User: The target is a gamma-glutamylcyclotransferase family protein from Arcobacteraceae.

Target sequence: MKYYLFVYGSMKKDFINHNRLINEKFIGNAISKNKYNMYPDSLYLFPYAIENEKIHHLKGELYILENSNIKDIDLFEGVPDFYYRKLIPVICNEVEINAYIYFRAFNNPNSFENQLQIDYWKKDFENFGVKLGEIFNIIKR

Starting nanobody, numbered sequentially: DVQLQASGGGSVQAGGSLRLSCVASQNIVFDYIMGWYRQVPGSQRERVALIKHFDISYAGSVEGRFTISRDNAKNSIYLQMNNLKPEDSAVYYCRATDSGDYWGQGTQVTVSS

Predicted starting complex, target first:
Amino acid sequence: MKYYLFVYGSMKKDFINHNRLINEKFIGNAISKNKYNMYPDSLYLFPYAIENEKIHHLKGELYILENSNIKDIDLFEGVPDFYYRKLIPVICNEVEINAYIYFRAFNNPNSFENQLQIDYWKKDFENFGVKLGEIFNIIKR
Amino acid sequence: DVQLQASGGGSVQAGGSLRLSCVASQNIVFDYIMGWYRQVPGSQRERVALIKHFDISYAGSVEGRFTISRDNAKNSIYLQMNNLKPEDSAVYYCRATDSGDYWGQGTQVTVSS
């Protein structure tokens, strides 16, 4: 079975976790049909989307999984306790396609994360996060 | 292959405290989704706490009483358990996930009335 996957964060082309999609079929840039919200993590290494905050149409990329089992991505994302997977409509090349997205399974009520709300995960965010990771000696070589 | 060694369990009276430790065989505790799960006989393992980078999640039944933490230099995560209740009695397991799914052997926690 083939799955459509909408990625908005670190699995996007040229981002730190894109290796998980390197052998999958890129369809195009996409935007979520419905509104959600997205925050960077505290180290800016990845964003996370929040389903119940209806603020932004999220910008990302659409793929078809031809070689990967979606359950391997689920394991990487810590499904169901860290993220959960849901089917949502996205617009890609002016066509509506139902695709899976990963939403954060929890808020961090005790987190001191800033409240920066974003609709697009920029390379500048990840570049900042990589520098922080190197400073804290936490990025694998 | 990742190996996880959990320890620190024991018996304590209700209202008491325990601190669990989990040592990983590799330098993974920052990048992997690390966590504590617990299981009573006849039930499924349930999530207690998760940590990745600085993101932390707790089960509602333990929030405010338990604290997960990490020491990267010691390849370890911890669970500080305060104000323990008899309902917290279980075998506690540490878990690490990324490309694989790894579990420790567990450590028994017993809370008496």

Model: All structures and binding effects here are computed estimates that only experiments could confirm.

User: The binder's G100, in CDR3, grazes target L75. Rate G100Y as positive, negative or null for affinity.

Model: Negative, the predictions say. The candidate has no reliable pose, perhaps because the loop cannot accommodate a bulky ring beside L75.

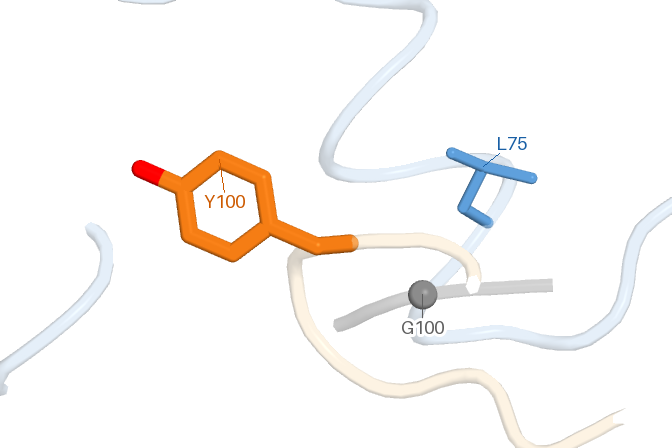
G100Y near target L75, with the old side chain gray, the new one orange and target residues blue. Throughout, dashed lines are the polar contacts of just the one model drawn; a bond that most other predictions lack is treated as absent in the text.

User: In CDR2, S57 rests against target F106. Should I expect S57V to leave binding intact, or change it?

Model: Expect a change for the worse. V57 meets target F82 instead, and the binder shifts. It gains contacts with target G78 and F76, but its Y37 loses a hydrogen bond to target D81. The branched side chain may fit poorly here.

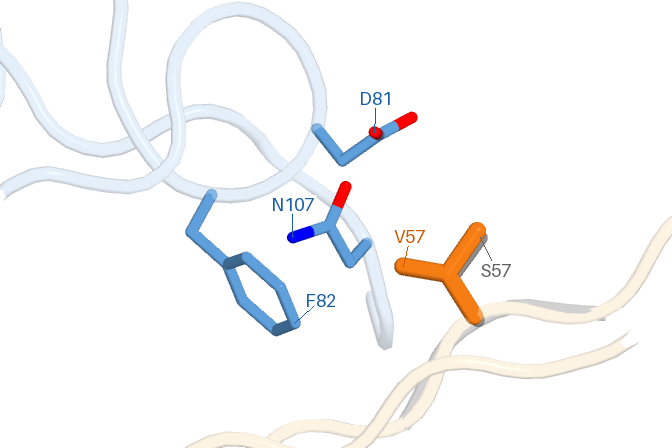
S57V with target D81, F82 and N107, the old binder overlaid on the new pose.

User: Which better describes S57D, at that same spot by F106: a stronger binder than the current lead, or a weaker one?

Model: A weaker one, as modelled. D57 forms a salt bridge with target R104, while the binder's D55 loses its own and turns to target Y48. The bridge merely changes hands, and two nearby acids may repel.

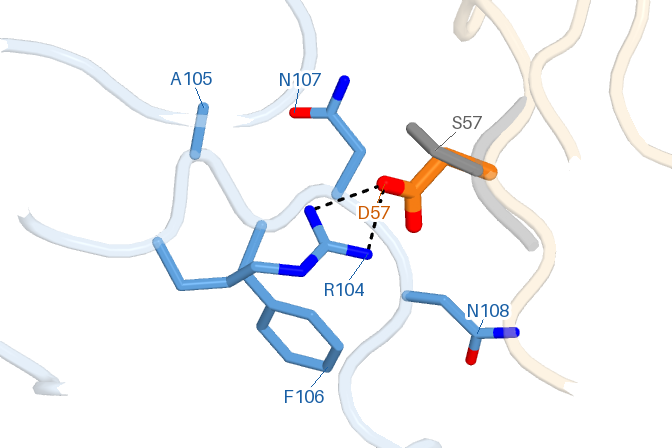
S57D with target R104 and F106 through N108.

User: I33, in CDR1, leans on target F82. How would you rate I33K?

Model: Strongly negative in the predictions, with no dependable pose. Lysine probably brings a hard-to-bury charge where the aromatic ring favors a nonpolar partner.

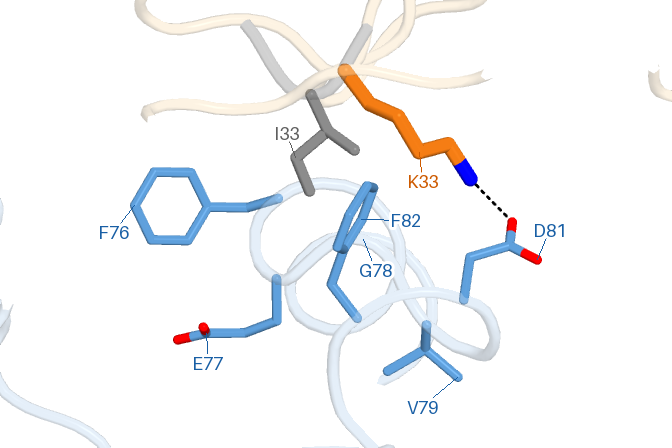
I33K with target F76, E77, D81 and F82.

User: L50 in CDR2 contacts target D81 and F82, and R95 in CDR3 brushes D81. Would L50Y with R95P leave binding intact?

Model: No, predicted binding gets far worse, and no clear pose emerges. Tyrosine could crowd F82, while proline removes a positive charge near D81 and could distort the backbone. Their effects cannot be separated.

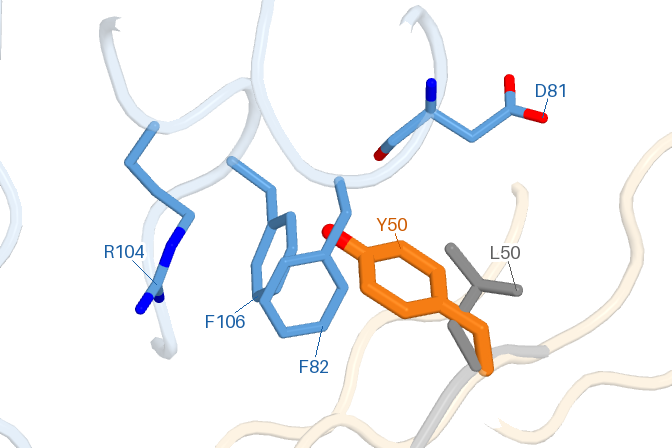
L50Y with target D81, F82, R104 and F106, the variant overlaid on the earlier pose.

User: D101, in CDR3, lies against target L75. Is the D101S candidate stronger or weaker than the current lead?

Model: Weaker, by prediction. S101 keeps no steady target contact and the binder moves. Despite some new contacts, its I33 leaves target F82 and its Y37 loses the hydrogen bond to target D81. Aspartate may help hold the binder's orientation.

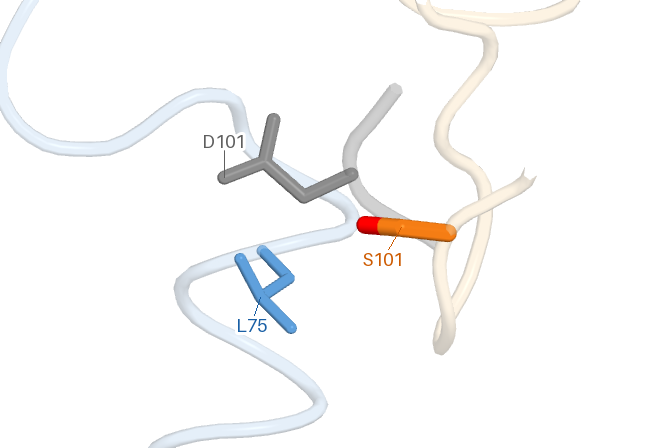
D101S near target L75.

User: F30 in CDR1 touches target L43 and I138, and T97 in CDR3 touches target L75. Rate F30I together with T97A.

Model: Negative, most likely; the model finds no convincing pose. Both swaps shrink side chains that meet hydrophobic residues, so lost packing is plausible, though either could be responsible.

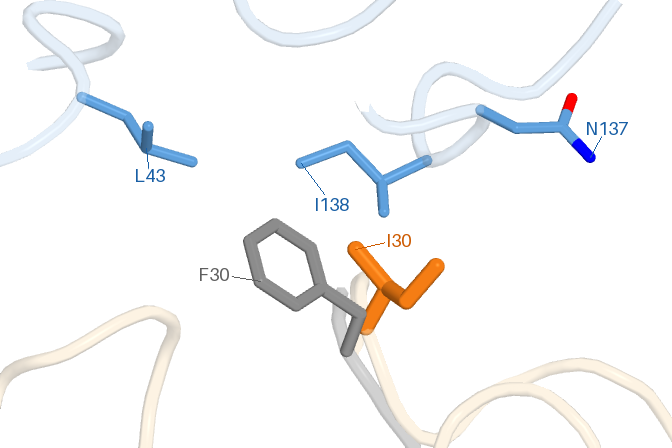
F30I with target L43, N137 and I138, the variant overlaid on the earlier pose.

User: Back to G100, at the edge of target L75. Should I expect G100S to change binding?

Model: Expect it to stay about the same. S100 still only skims L75, and the binder's S99 adds a hydrogen bond to target R20 without evident benefit. The position seems to have room for serine but not tyrosine. The starting design remains the current lead.

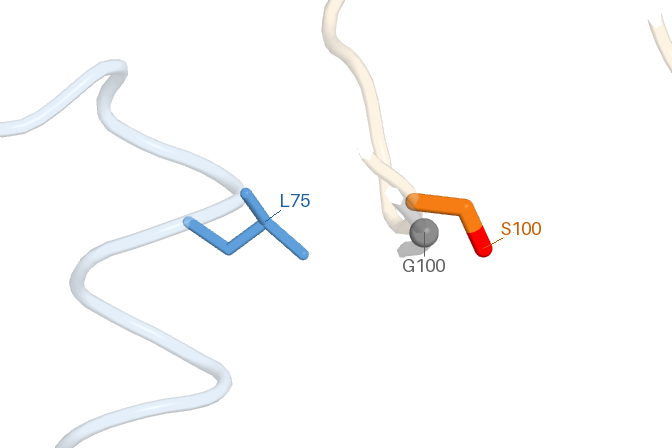
G100S near target L75.

User: L50 sits against target D81 and F82, while I56, also in CDR2, just reaches target F106. Is L50R with I56W stronger or weaker?

Model: Much weaker, computationally, and without a trustworthy pose. Arginine might suit D81, but is probably awkward against F82, and tryptophan adds considerable bulk. Neither swap can be blamed alone.

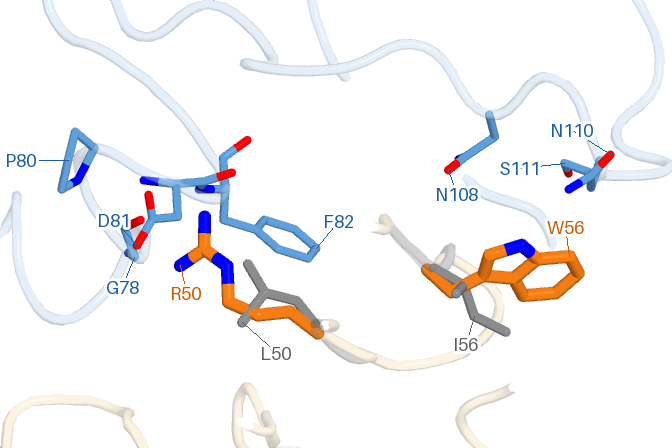
L50R and I56W with target D81, F82, N108 and N110, the variant overlaid on the earlier pose.

User: S57 contacts target F106. D98, in CDR3, has a salt bridge with target R20 and a backbone-to-backbone hydrogen bond with target F76. Rate S57L plus D98G.

Model: Predicted negative, with the pose uncertain. Glycine gives up the charge and may loosen the loop, while leucine enlarges a position where larger residues have already fared poorly. Either could explain it.

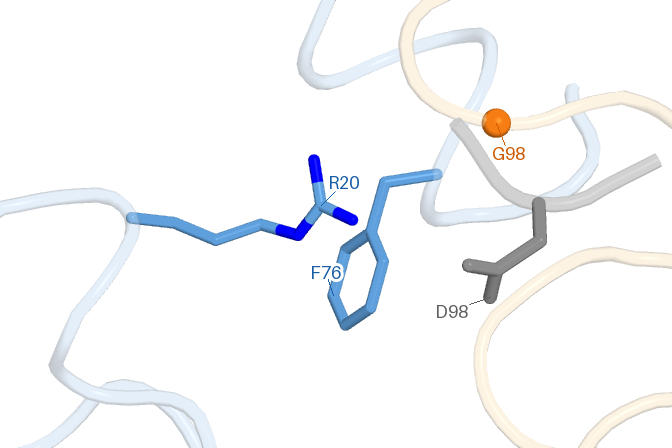
D98G with target R20 and F76.

User: L50 touches target D81 and F82. D55, in CDR2, bridges to target R104 but sits near the like-charged target D41. Would L50I with D55T change binding?

Model: Yes, for the better, in the predictions. I50 keeps both partners, while T55 meets target F106 and hydrogen-bonds to target E113. Relieving repulsion from D41 may outweigh the lost salt bridges, including that between binder D98 and target R20, though the two swaps share the credit. This candidate becomes the current lead.

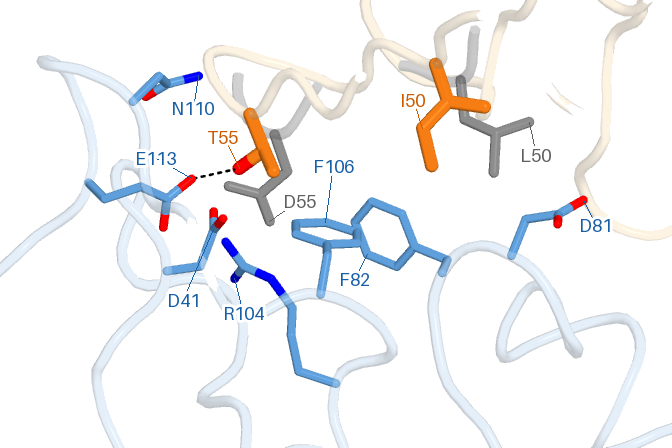
D55T and L50I with target D41, D81, F82, R104, F106 and E113.

User: F54, in CDR2, now rests on target S42, L43 and F136. Is F54G stronger or weaker than the current lead?

Model: A stronger binder, as computed. The pose shifts, and the G54 backbone hydrogen-bonds to target D41 and S42. The binder's F30 trades target F136 for L45 and I139. Removing the ring probably lets the main chain approach the target's loop. The swap is carried forward.

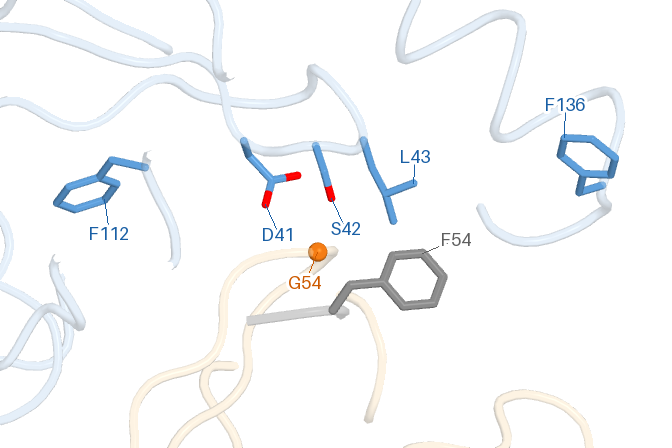
F54G with target D41, S42, L43 and F136.

User: Its neighbor H53 now contacts target L43, L45 and F46. Rate H53G.

Model: Positive, the model suggests. G53 only brushes those residues and target D41, and the binder's F30 loses its two new contacts. However, binder T55 now reaches target R104, and framework N72 hydrogen-bonds to the backbone of target N137. A second glycine may let CDR2 settle more comfortably. This becomes the current lead.

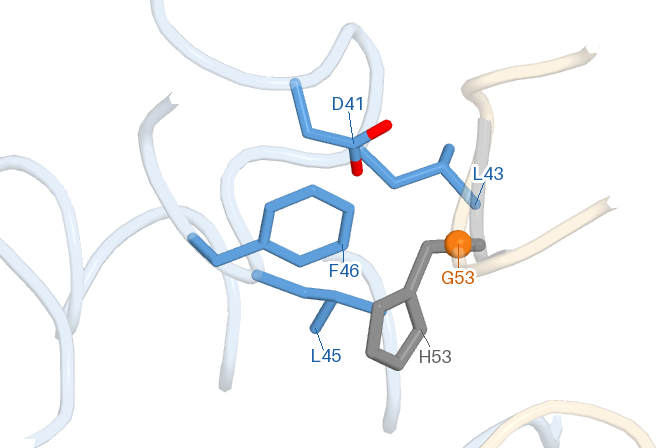
H53G with target D41, L43, L45 and F46.

User: S57 now only grazes target D81, R104 and F106. Should I expect S57L alone to leave binding intact?

Model: Expect it to worsen. L57 reaches target F82, but binder R47 leaves target F106, and binder I56 loses its backbone hydrogen bond to target R104. Valine, aspartate and leucine all trail serine, suggesting that space is limited.

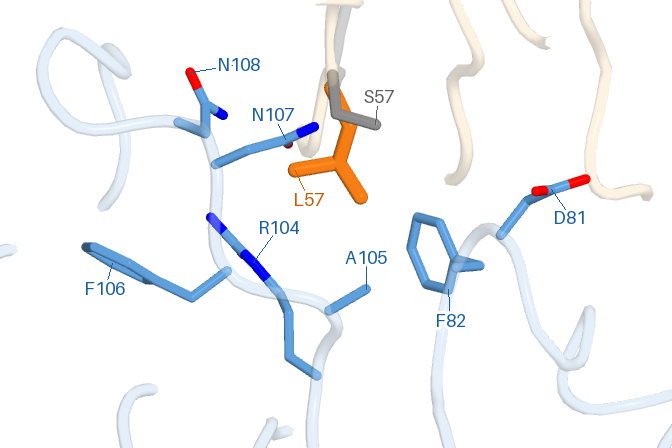
S57L with target D81, F82, R104 and F106.

User: I56 holds target R104 through its backbone. Is I56E stronger or weaker than the current lead?

Model: Neither; it is predicted to bind equivalently. The hydrogen bond survives, as it needs no particular side chain. Binder K52 gains a salt bridge with target E77, to no apparent advantage. The current lead keeps I56.

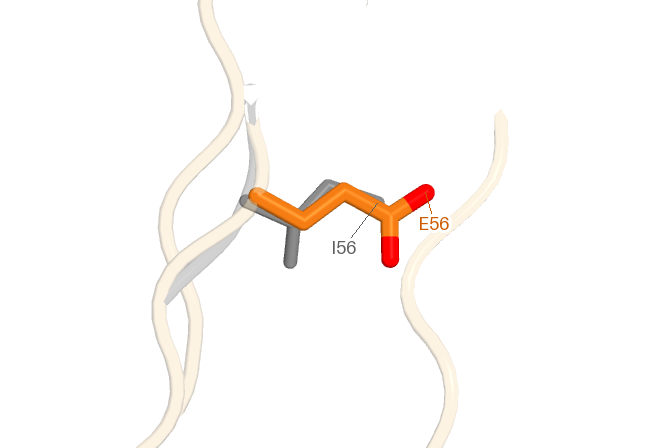
I56E, with no target residue close enough to be drawn.

User: Which design comes out best overall?

Model: The one carrying L50I, H53G, F54G and D55T, all in CDR2. It has a confidently modelled interface and is predicted to bind far better than the start.

Final sequence: DVQLQASGGGSVQAGGSLRLSCVASQNIVFDYIMGWYRQVPGSQRERVAIIKGGTISYAGSVEGRFTISRDNAKNSIYLQMNNLKPEDSAVYYCRATDSGDYWGQGTQVTVSS

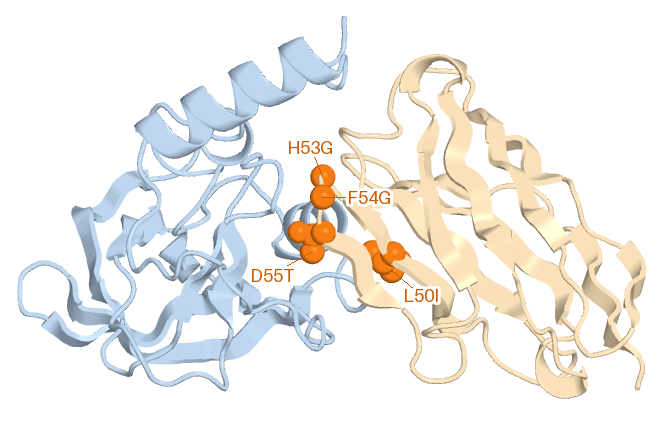
The final complex, with the target pale blue, the binder pale orange and side chains that differ from the start as orange spheres.

User: What does this target want from a binder?

Model: The predictions favor nonpolar side chains of moderate size, I33 and I50, against target F82, with binder K52 alongside it and target F46. Target D81 takes a hydrogen bond from binder Y37 and a salt bridge from binder R95.

Along the target's D41 and S42, they favor a trimmed CDR2: glycines at 53 and 54 and a neutral threonine at 55, with backbone hydrogen bonds doing much of the work. Binder position 56 holds target R104 by its backbone and accepts isoleucine or glutamate.

They also support keeping the binder's aromatic F30 on target L43 and I138, its T97 and D101 by target L75, and its acidic D98 paired with target R20, though F30, T97 and D98 change only in paired swaps.

They disfavor lysine at binder position 33, anything tried larger than serine at 57, a bulky ring at 100 and, more tentatively, tyrosine or arginine at 50.